User: The target is the CAI-1 autoinducer sensor kinase/phosphatase CqsS from Gimesia.

Target sequence: MNLAFIEGRIVGNHTILIADDDEDLTELLAKRCQSLGLQVDTASDATTALRKINKIRHDLVILDVDMPDAGGGLIVRQMMNADVQLASIPTIILTGRSDERTIRRCHDSCSYYVAKCPDVWPRIEPLLSEILSCNV

Starting binder: QLTEEEKEALKKAAQQAIEEIAERKGLSEETLKSLKELLDIFFEMMKKNSGDFLKALVNFIKAILKEYQ

Modelled complex:
């Protein structure tokens, strides 16, 4: 166990959802988030993601826009916006390109857009820390 | 406020709309099944909401149309 807990490791019993059909990426991100002390749920499609979001509250969602079936991650965010309790959940939206049309589809203050790259973790980790208020 | 019967009728109408979208756009049976599952989840989410149920449903259908245009 590293000393990140003393130096800004995420504190508390936070549960996040990672929704992406890329199993290798999902596994890597889950291990990274777990090393920060987060509990992690995963989903490989929009239907599974929404069932989990509706079943228990998650403190943050990492959401790939390019998931298969039924419009991918943007439909997930739009359906969350239809429920007052789910609309406030912060969401990190992963996109394979800086597609301005995709970004415009999900206009709300709780969404954070991150361009996918070979090593995406350095882009995600600061957002997790800021959003979850994890510093001691 | 919508009655349970009115909500059920709206669900069936939304199912028909999704089927018409799938036929018009040539969506696979697998995609159609996924859209129907999303609609089921939507109605479960909105079950406890008495607010703007119709607006939320229209926005869901619009999102489907936009995604598959």
């Amino acid at each position: 166990m590293n000393l990140a807990f003393i130096e800004g490791r995420i504190v508390g019993n936070h549960t996040i959802l990672i929704a992406d059909d890329d199993e290798d990426l999902t596994e890597l991100l889950a291990k990274r988030c777990q090393s920060l002390g987060l509990q992690v749920d995963t989903a490989s499609d929009a239907t599974t993601a929404l069932r989990k979001i509706n079943k228990i509250r998650h403190d943050l969602v990492i959401l790939d826009v390019d998931m298969p079936d039924a419009g991918g991650g943007l439909i997930v965010r739009q359906m969350m916006n239809a429920d007052v309790q789910l609309a406030s959940i912060p969401t990190i939206i992963l996109t394979g390109r800086s597609d301005e049309r995709t970004i415009r589809r999900c206009h709300d203050s709780c969404s954070y857009y991150v361009a996918k790259c070979p090593d995406v973790w350095p882009r995600i980790e600061p957002l997790l820390s800021e959003i979850l208020s994890c510093n001691v | 406020q919508l009655t349970e019967e009115e909500k059920e009728a709206l669900k069936k109408a939304a199912q028909q709309a999704i089927e018409e979208i799938a036929e018009r756009k040539g969506l696979s049976e697998e995609t159609l099944k996924s859209l129907k599952e999303l609609l089921d989840i939507f109605f479960e989410m909105m079950k406890k909401n008495s607010g703007d149920f119709l607006k939320a449903l229209v926005n869901f259908i619009k999102a489907i149309l936009k995604e598959y245009q």

Model: All structures and binding outcomes here are predictions from modeled complexes, not measurements.

User: What does I64L+Y68L do to the binder?

Model: Predicted affinity is about the same, so the starting design remains the incumbent. In helix 3, Ile64 only grazes target Ile75, while Tyr68 hydrogen-bonds to the backbone of target Ala70 and Gly71. Neither leucine keeps a steady contact, which suggests those interactions are dispensable here.

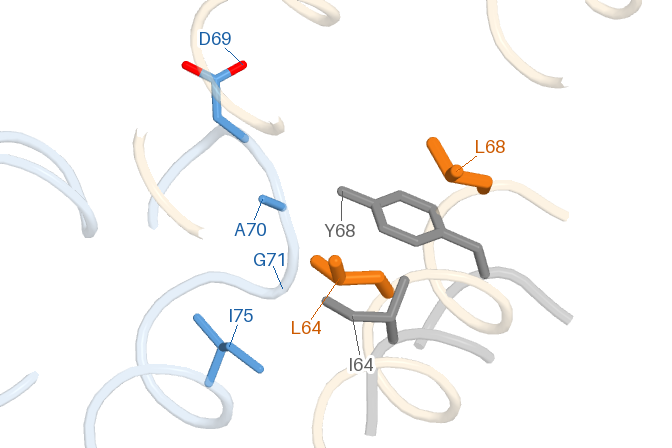
Y68L and I64L near target Ala70, Gly71 and Ile75, with old side chains gray, new ones orange and target residues blue. The close-ups each come from a single predicted structure, whose polar contacts are dashed; the text follows the consensus of the predictions, so the two can differ.

User: And L35F+I41F+F60Y?

Model: Predicted affinity is lower, and the variant is dropped. In the incumbent, Leu35 rests on target Ala70, Ile41 on target Thr47, Leu50 and Arg51, and Phe60 on target Met79. Larger side chains may crowd these sites, but the variant has no reliable pose to check.

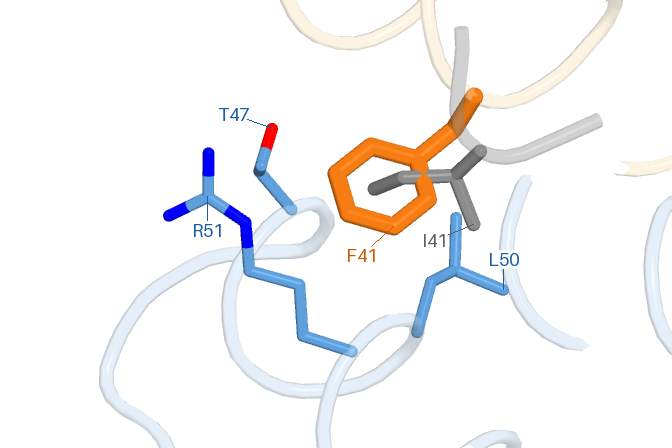
I41F beside target Thr47, Leu50 and Arg51.

User: What about E30R+K66E?

Model: This pair is expected to enhance affinity and becomes the incumbent. Glu30 in helix 2 has no steady partner, whereas Arg30 forms a salt bridge with target Asp69. Glu66, like the lysine it replaces, only brushes target Arg105. Both mutations complement nearby target charges, a plausible reason for the gain.

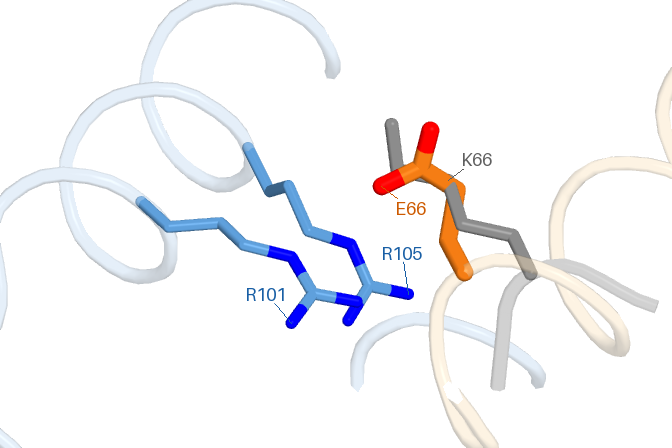
K66E near target Arg101 and Arg105.

User: How does M45R+A56G fare?

Model: Predicted affinity is higher, and both mutations carry forward. Met45 in helix 2 lies against target Met79; Arg45 instead reaches target Asn54 and Leu86 and forms a salt bridge with Asp83. Gly56 gives up most of alanine's contact with target Ala82, while binder Leu38, Phe42 and Phe60 gain hydrophobic contacts. Either the charge pair or the repacking could help.

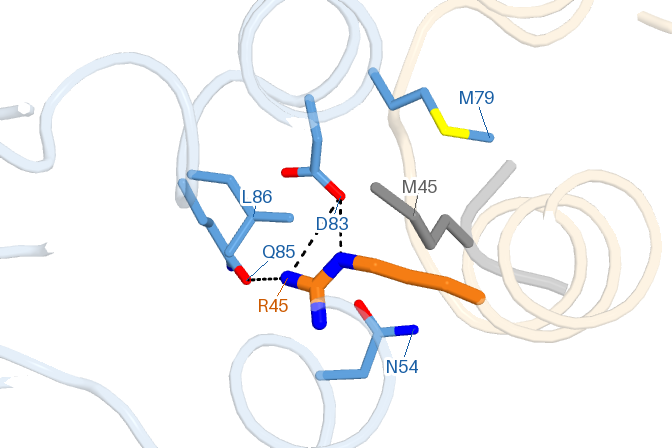
M45R among target Asn54, Met79, Asp83 and Leu86.

User: What happens with E37F+Q69E?

Model: Predicted affinity is much lower, so the incumbent stays. Glu37 lies against target Thr47 and forms a salt bridge with Arg51; phenylalanine loses the bridge and scarcely reaches the threonine. At the binder's tail, Glu69 loses glutamine's faint contact with target Arg101. The broken charge pair is the likelier cause.

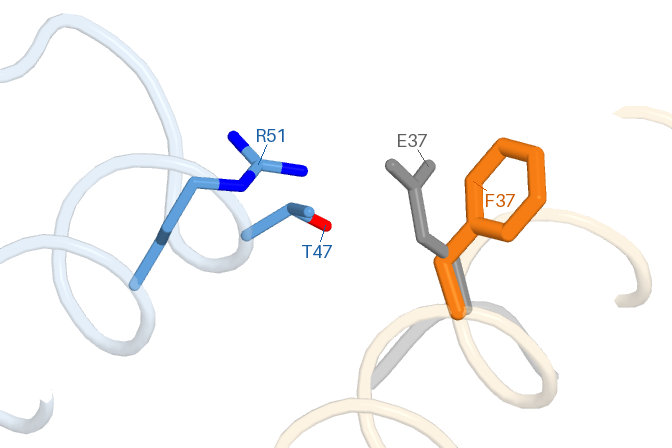
E37F beside target Thr47 and Arg51.

User: And E37N+M46I+I64G?

Model: These are expected to reduce affinity sharply and are discarded. No dependable pose emerges. Neutral Asn37 cannot form a salt bridge with target Arg51, and Gly64 may weaken helix 3. The original Met46 and Ile64 touch the target only lightly.

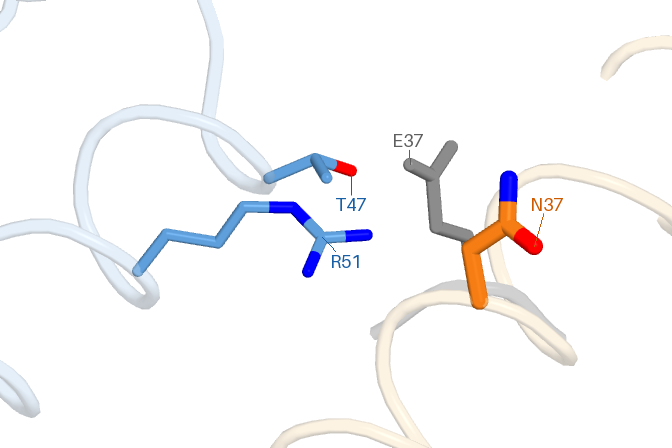
E37N beside target Thr47 and Arg51.

User: What does L35Q+I41N+Q69Y do?

Model: Predicted affinity is far lower, and the incumbent stands. The pose is uncertain, but polar side chains probably suit neither Leu35's site on target Ala70 nor Ile41's on target Leu50. Tyr69 replaces a marginal contact with target Arg101, and its share is unknown.

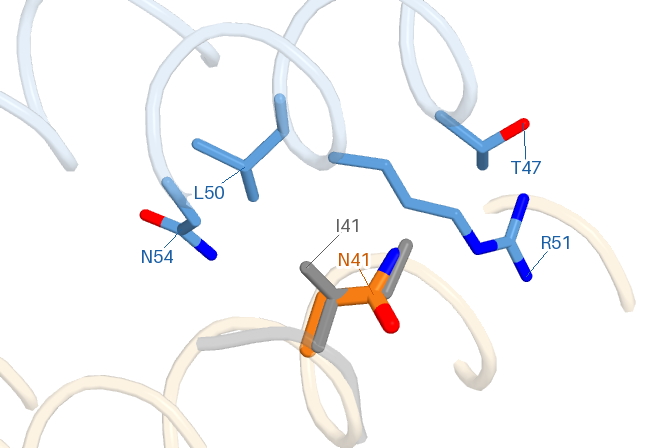
I41N laid onto the incumbent's pose, near target Thr47, Leu50 and Arg51.

User: How about L38E+N59P+I64L?

Model: The variant is expected to reduce affinity greatly and is set aside. It has no trustworthy pose. Glu38 would put a charge where leucine nestles among target Ala46, Thr47, Leu50, Ala70 and Met79, and Pro59 could disrupt helix 3. I64L is less suspect, having been tolerated earlier.

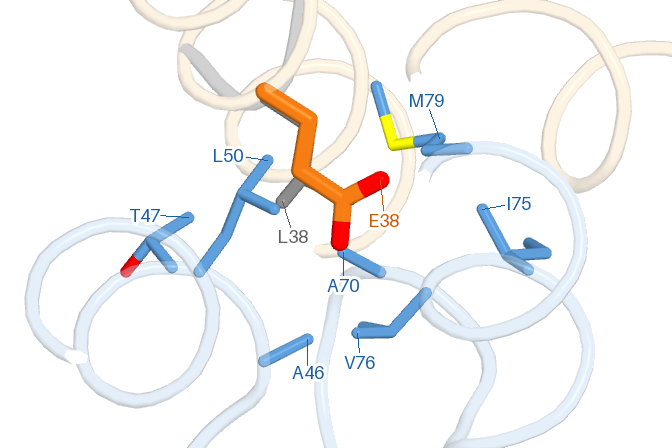
L38E laid onto the incumbent's pose, among target Ala46, Leu50, Ala70 and Met79.

User: And S34Y+L38T?

Model: Predicted affinity is much lower, so neither is kept. Tyr34 retains serine's contacts with target Asp69 and Ala70 and adds Asp45. Thr38 trades leucine's broad packing for a hydrogen bond to target Thr47, probably poor compensation at a hydrophobic site. Binder Thr31 also loses its hold on target Asp69.

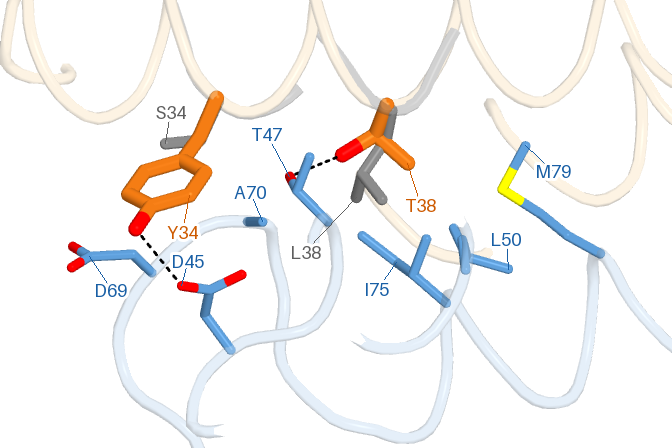
L38T and S34Y near target Asp45, Thr47, Leu50 and Ala70.

User: What comes of R45Y+Y68E?

Model: A large reduction in affinity is expected, leaving the incumbent in place. Tyr45 still meets target Asn54 and Leu86, but a hydrogen bond replaces the salt bridge to Asp83. Glu68 loses the bond to target Gly71's backbone. Leucine at 68 loses that bond harmlessly, so the contacts do not fully explain this drop.

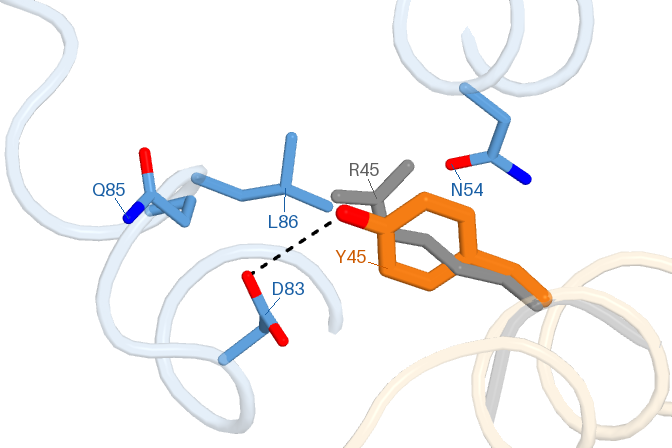
R45Y near target Asn54, Asp83 and Leu86.

User: What about I41V+F42A+N59V?

Model: Predicted affinity is higher, making this the incumbent. Val41 keeps target Leu50 and Arg51, leaves Thr47, and adds a backbone hydrogen bond to Asn54. Ala42 sheds phenylalanine's packing against target Met79 and Ala82. Val59 settles on target Gln78 and Ala82, where asparagine only skims the glutamine. Smaller side chains may let helix 2 seat better, though no mutation is isolated.

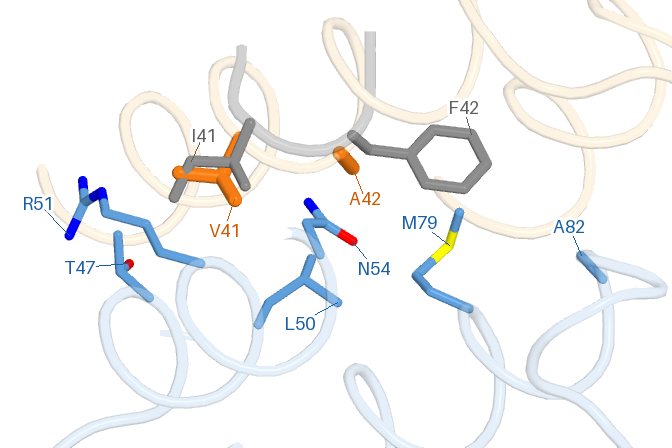
I41V and F42A facing target Leu50, Arg51, Asn54 and Met79.

User: And L38I+R45A+I64A?

Model: Together they are expected to reduce affinity steeply and are rejected. Ile38 touches target Ala46 and Thr47 but loses Leu50 and Ile75. Ala45 keeps only target Asn54, and Ala64 no longer reaches target Ile75. Leucine's shape at 38 and a long side chain at 45 may both matter.

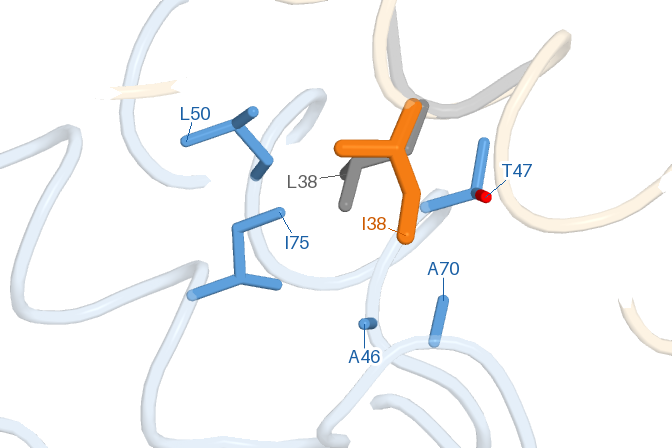
L38I among target Ala46, Thr47, Leu50 and Ile75.

User: How does S34A+R45M compare?

Model: Predicted affinity is essentially unchanged, and the incumbent stays. Met45 gives up arginine's bonds to target Asp83 and Gln85, keeps Asn54 and Leu86, and adds Met79. Ala34, like serine, makes only glancing contact. Hydrophobic packing appears able to replace the salt bridge.

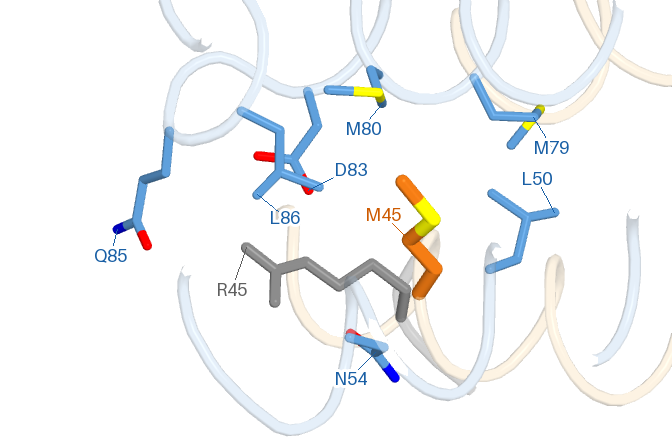
R45M near target Asn54, Met79, Asp83 and Leu86.

User: And T31Q+A63S?

Model: Little change in affinity is expected, so neither is adopted. Residue 31 remains peripheral, near target Asp69. Ser63 in helix 3 keeps alanine's contact with target Ile75 and hydrogen-bonds to Gln78, but its backbone bond to Arg105 disappears, perhaps an even trade.

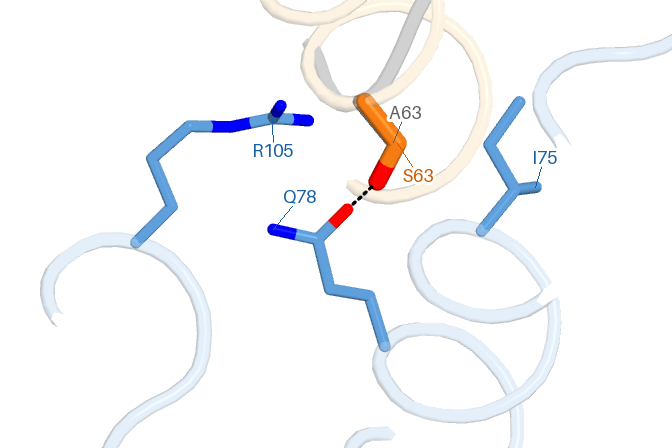
A63S beside target Ile75, Gln78 and Arg105.

User: What does N49H+E67G do?

Model: Predicted affinity is far lower, and the incumbent holds. In the binder's loop, His49 preserves the hydrogen bond to target Asp83 and adds contact with Gln85. Gly67 loses glutamate's packing against target Gly71 and its salt bridges to Arg97 and Arg105, the more probable cause.

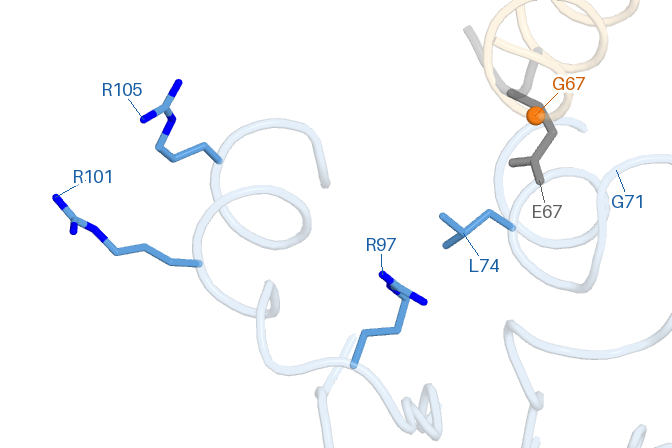
E67G near target Gly71, Arg97 and Arg105.

User: What about F60Y+Q69K?

Model: This pair is expected to reduce affinity markedly and is not kept. Phe60 sits on target Ile75 and Met79; Tyr60 leaves Met79 for Ala70 and Gly71, hydrogen-bonding to the glycine's backbone. The hydroxyl may be unwelcome in the original hydrophobic site. Lys69 loses contact with target Arg101, which could repel it.

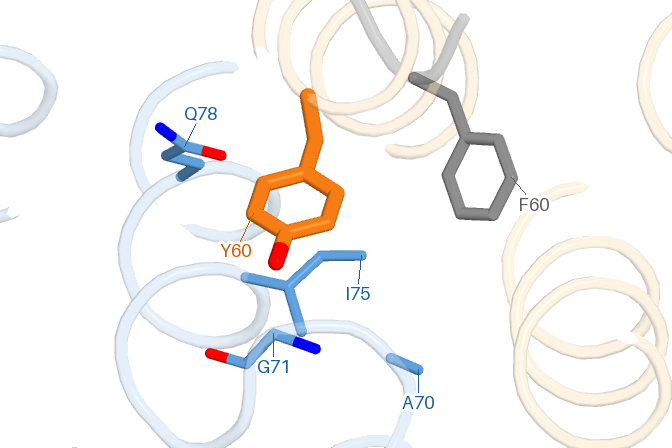
F60Y near target Ala70, Gly71 and Ile75, with the old binder laid onto the new pose.

User: And R45M+A63S?

Model: Predicted affinity is higher, and this becomes the incumbent. Met45 exchanges the salt bridge to target Asp83 for packing across Leu50, Asn54, Met79 and Leu86. Ser63 hydrogen-bonds to target Gln78 while retaining Ile75 and the backbone bond to Arg105. Each mutation appears earlier in a neutral variant, so the gain may depend on their combination.

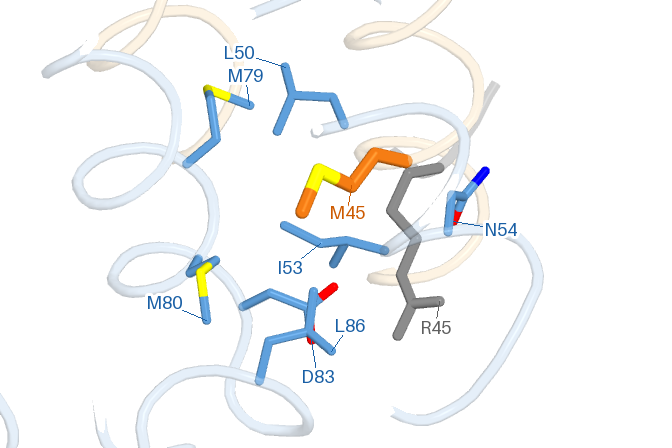
R45M among target Leu50, Asn54, Met79 and Leu86.

User: Which design is best overall?

Model: That last variant, with a confidently modeled interface and much higher predicted affinity than the start. It carries E30R+I41V+F42A+A56G+N59V+A63S+K66E, with position 45 back to methionine.

Final binder: QLTEEEKEALKKAAQQAIEEIAERKGLSERTLKSLKELLDVAFEMMKKNSGDFLKGLVVFIKSILEEYQ

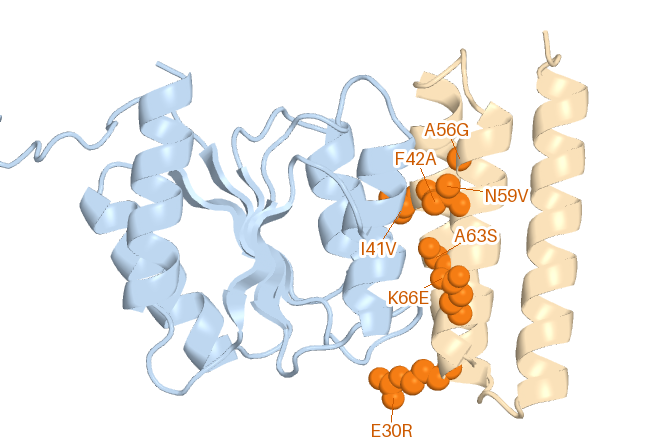
The final complex, with the target pale blue, the binder pale orange and side chains that differ from the start as orange spheres.

User: What does this target want from a binder?

Model: The predictions favor hydrophobic coverage of target Ala46, Leu50, Ile75 and Met79 by binder helices 2 and 3. That means leucine at 38, a compact aliphatic residue at 41, a long flexible one at 45 and phenylalanine at 60. Around these, Leu35 meets target Ala70, Val59 covers target Gln78 and Ala82, and a small residue at 63 fits against target Ile75.

At the edges, they favor binder glutamates near target arginines: Glu66 and Glu67 pair with Arg105, and Glu37 seems worth keeping near Arg51, although that bridge is not evident in the final model.

They disfavor polar or charged residues at 38, asparagine or phenylalanine at 41, alanine or tyrosine at 45, tyrosine at 60, loss of Glu37 or Glu67, and proline in helix 3. Every variant combines mutations, so these preferences at single positions remain inferences.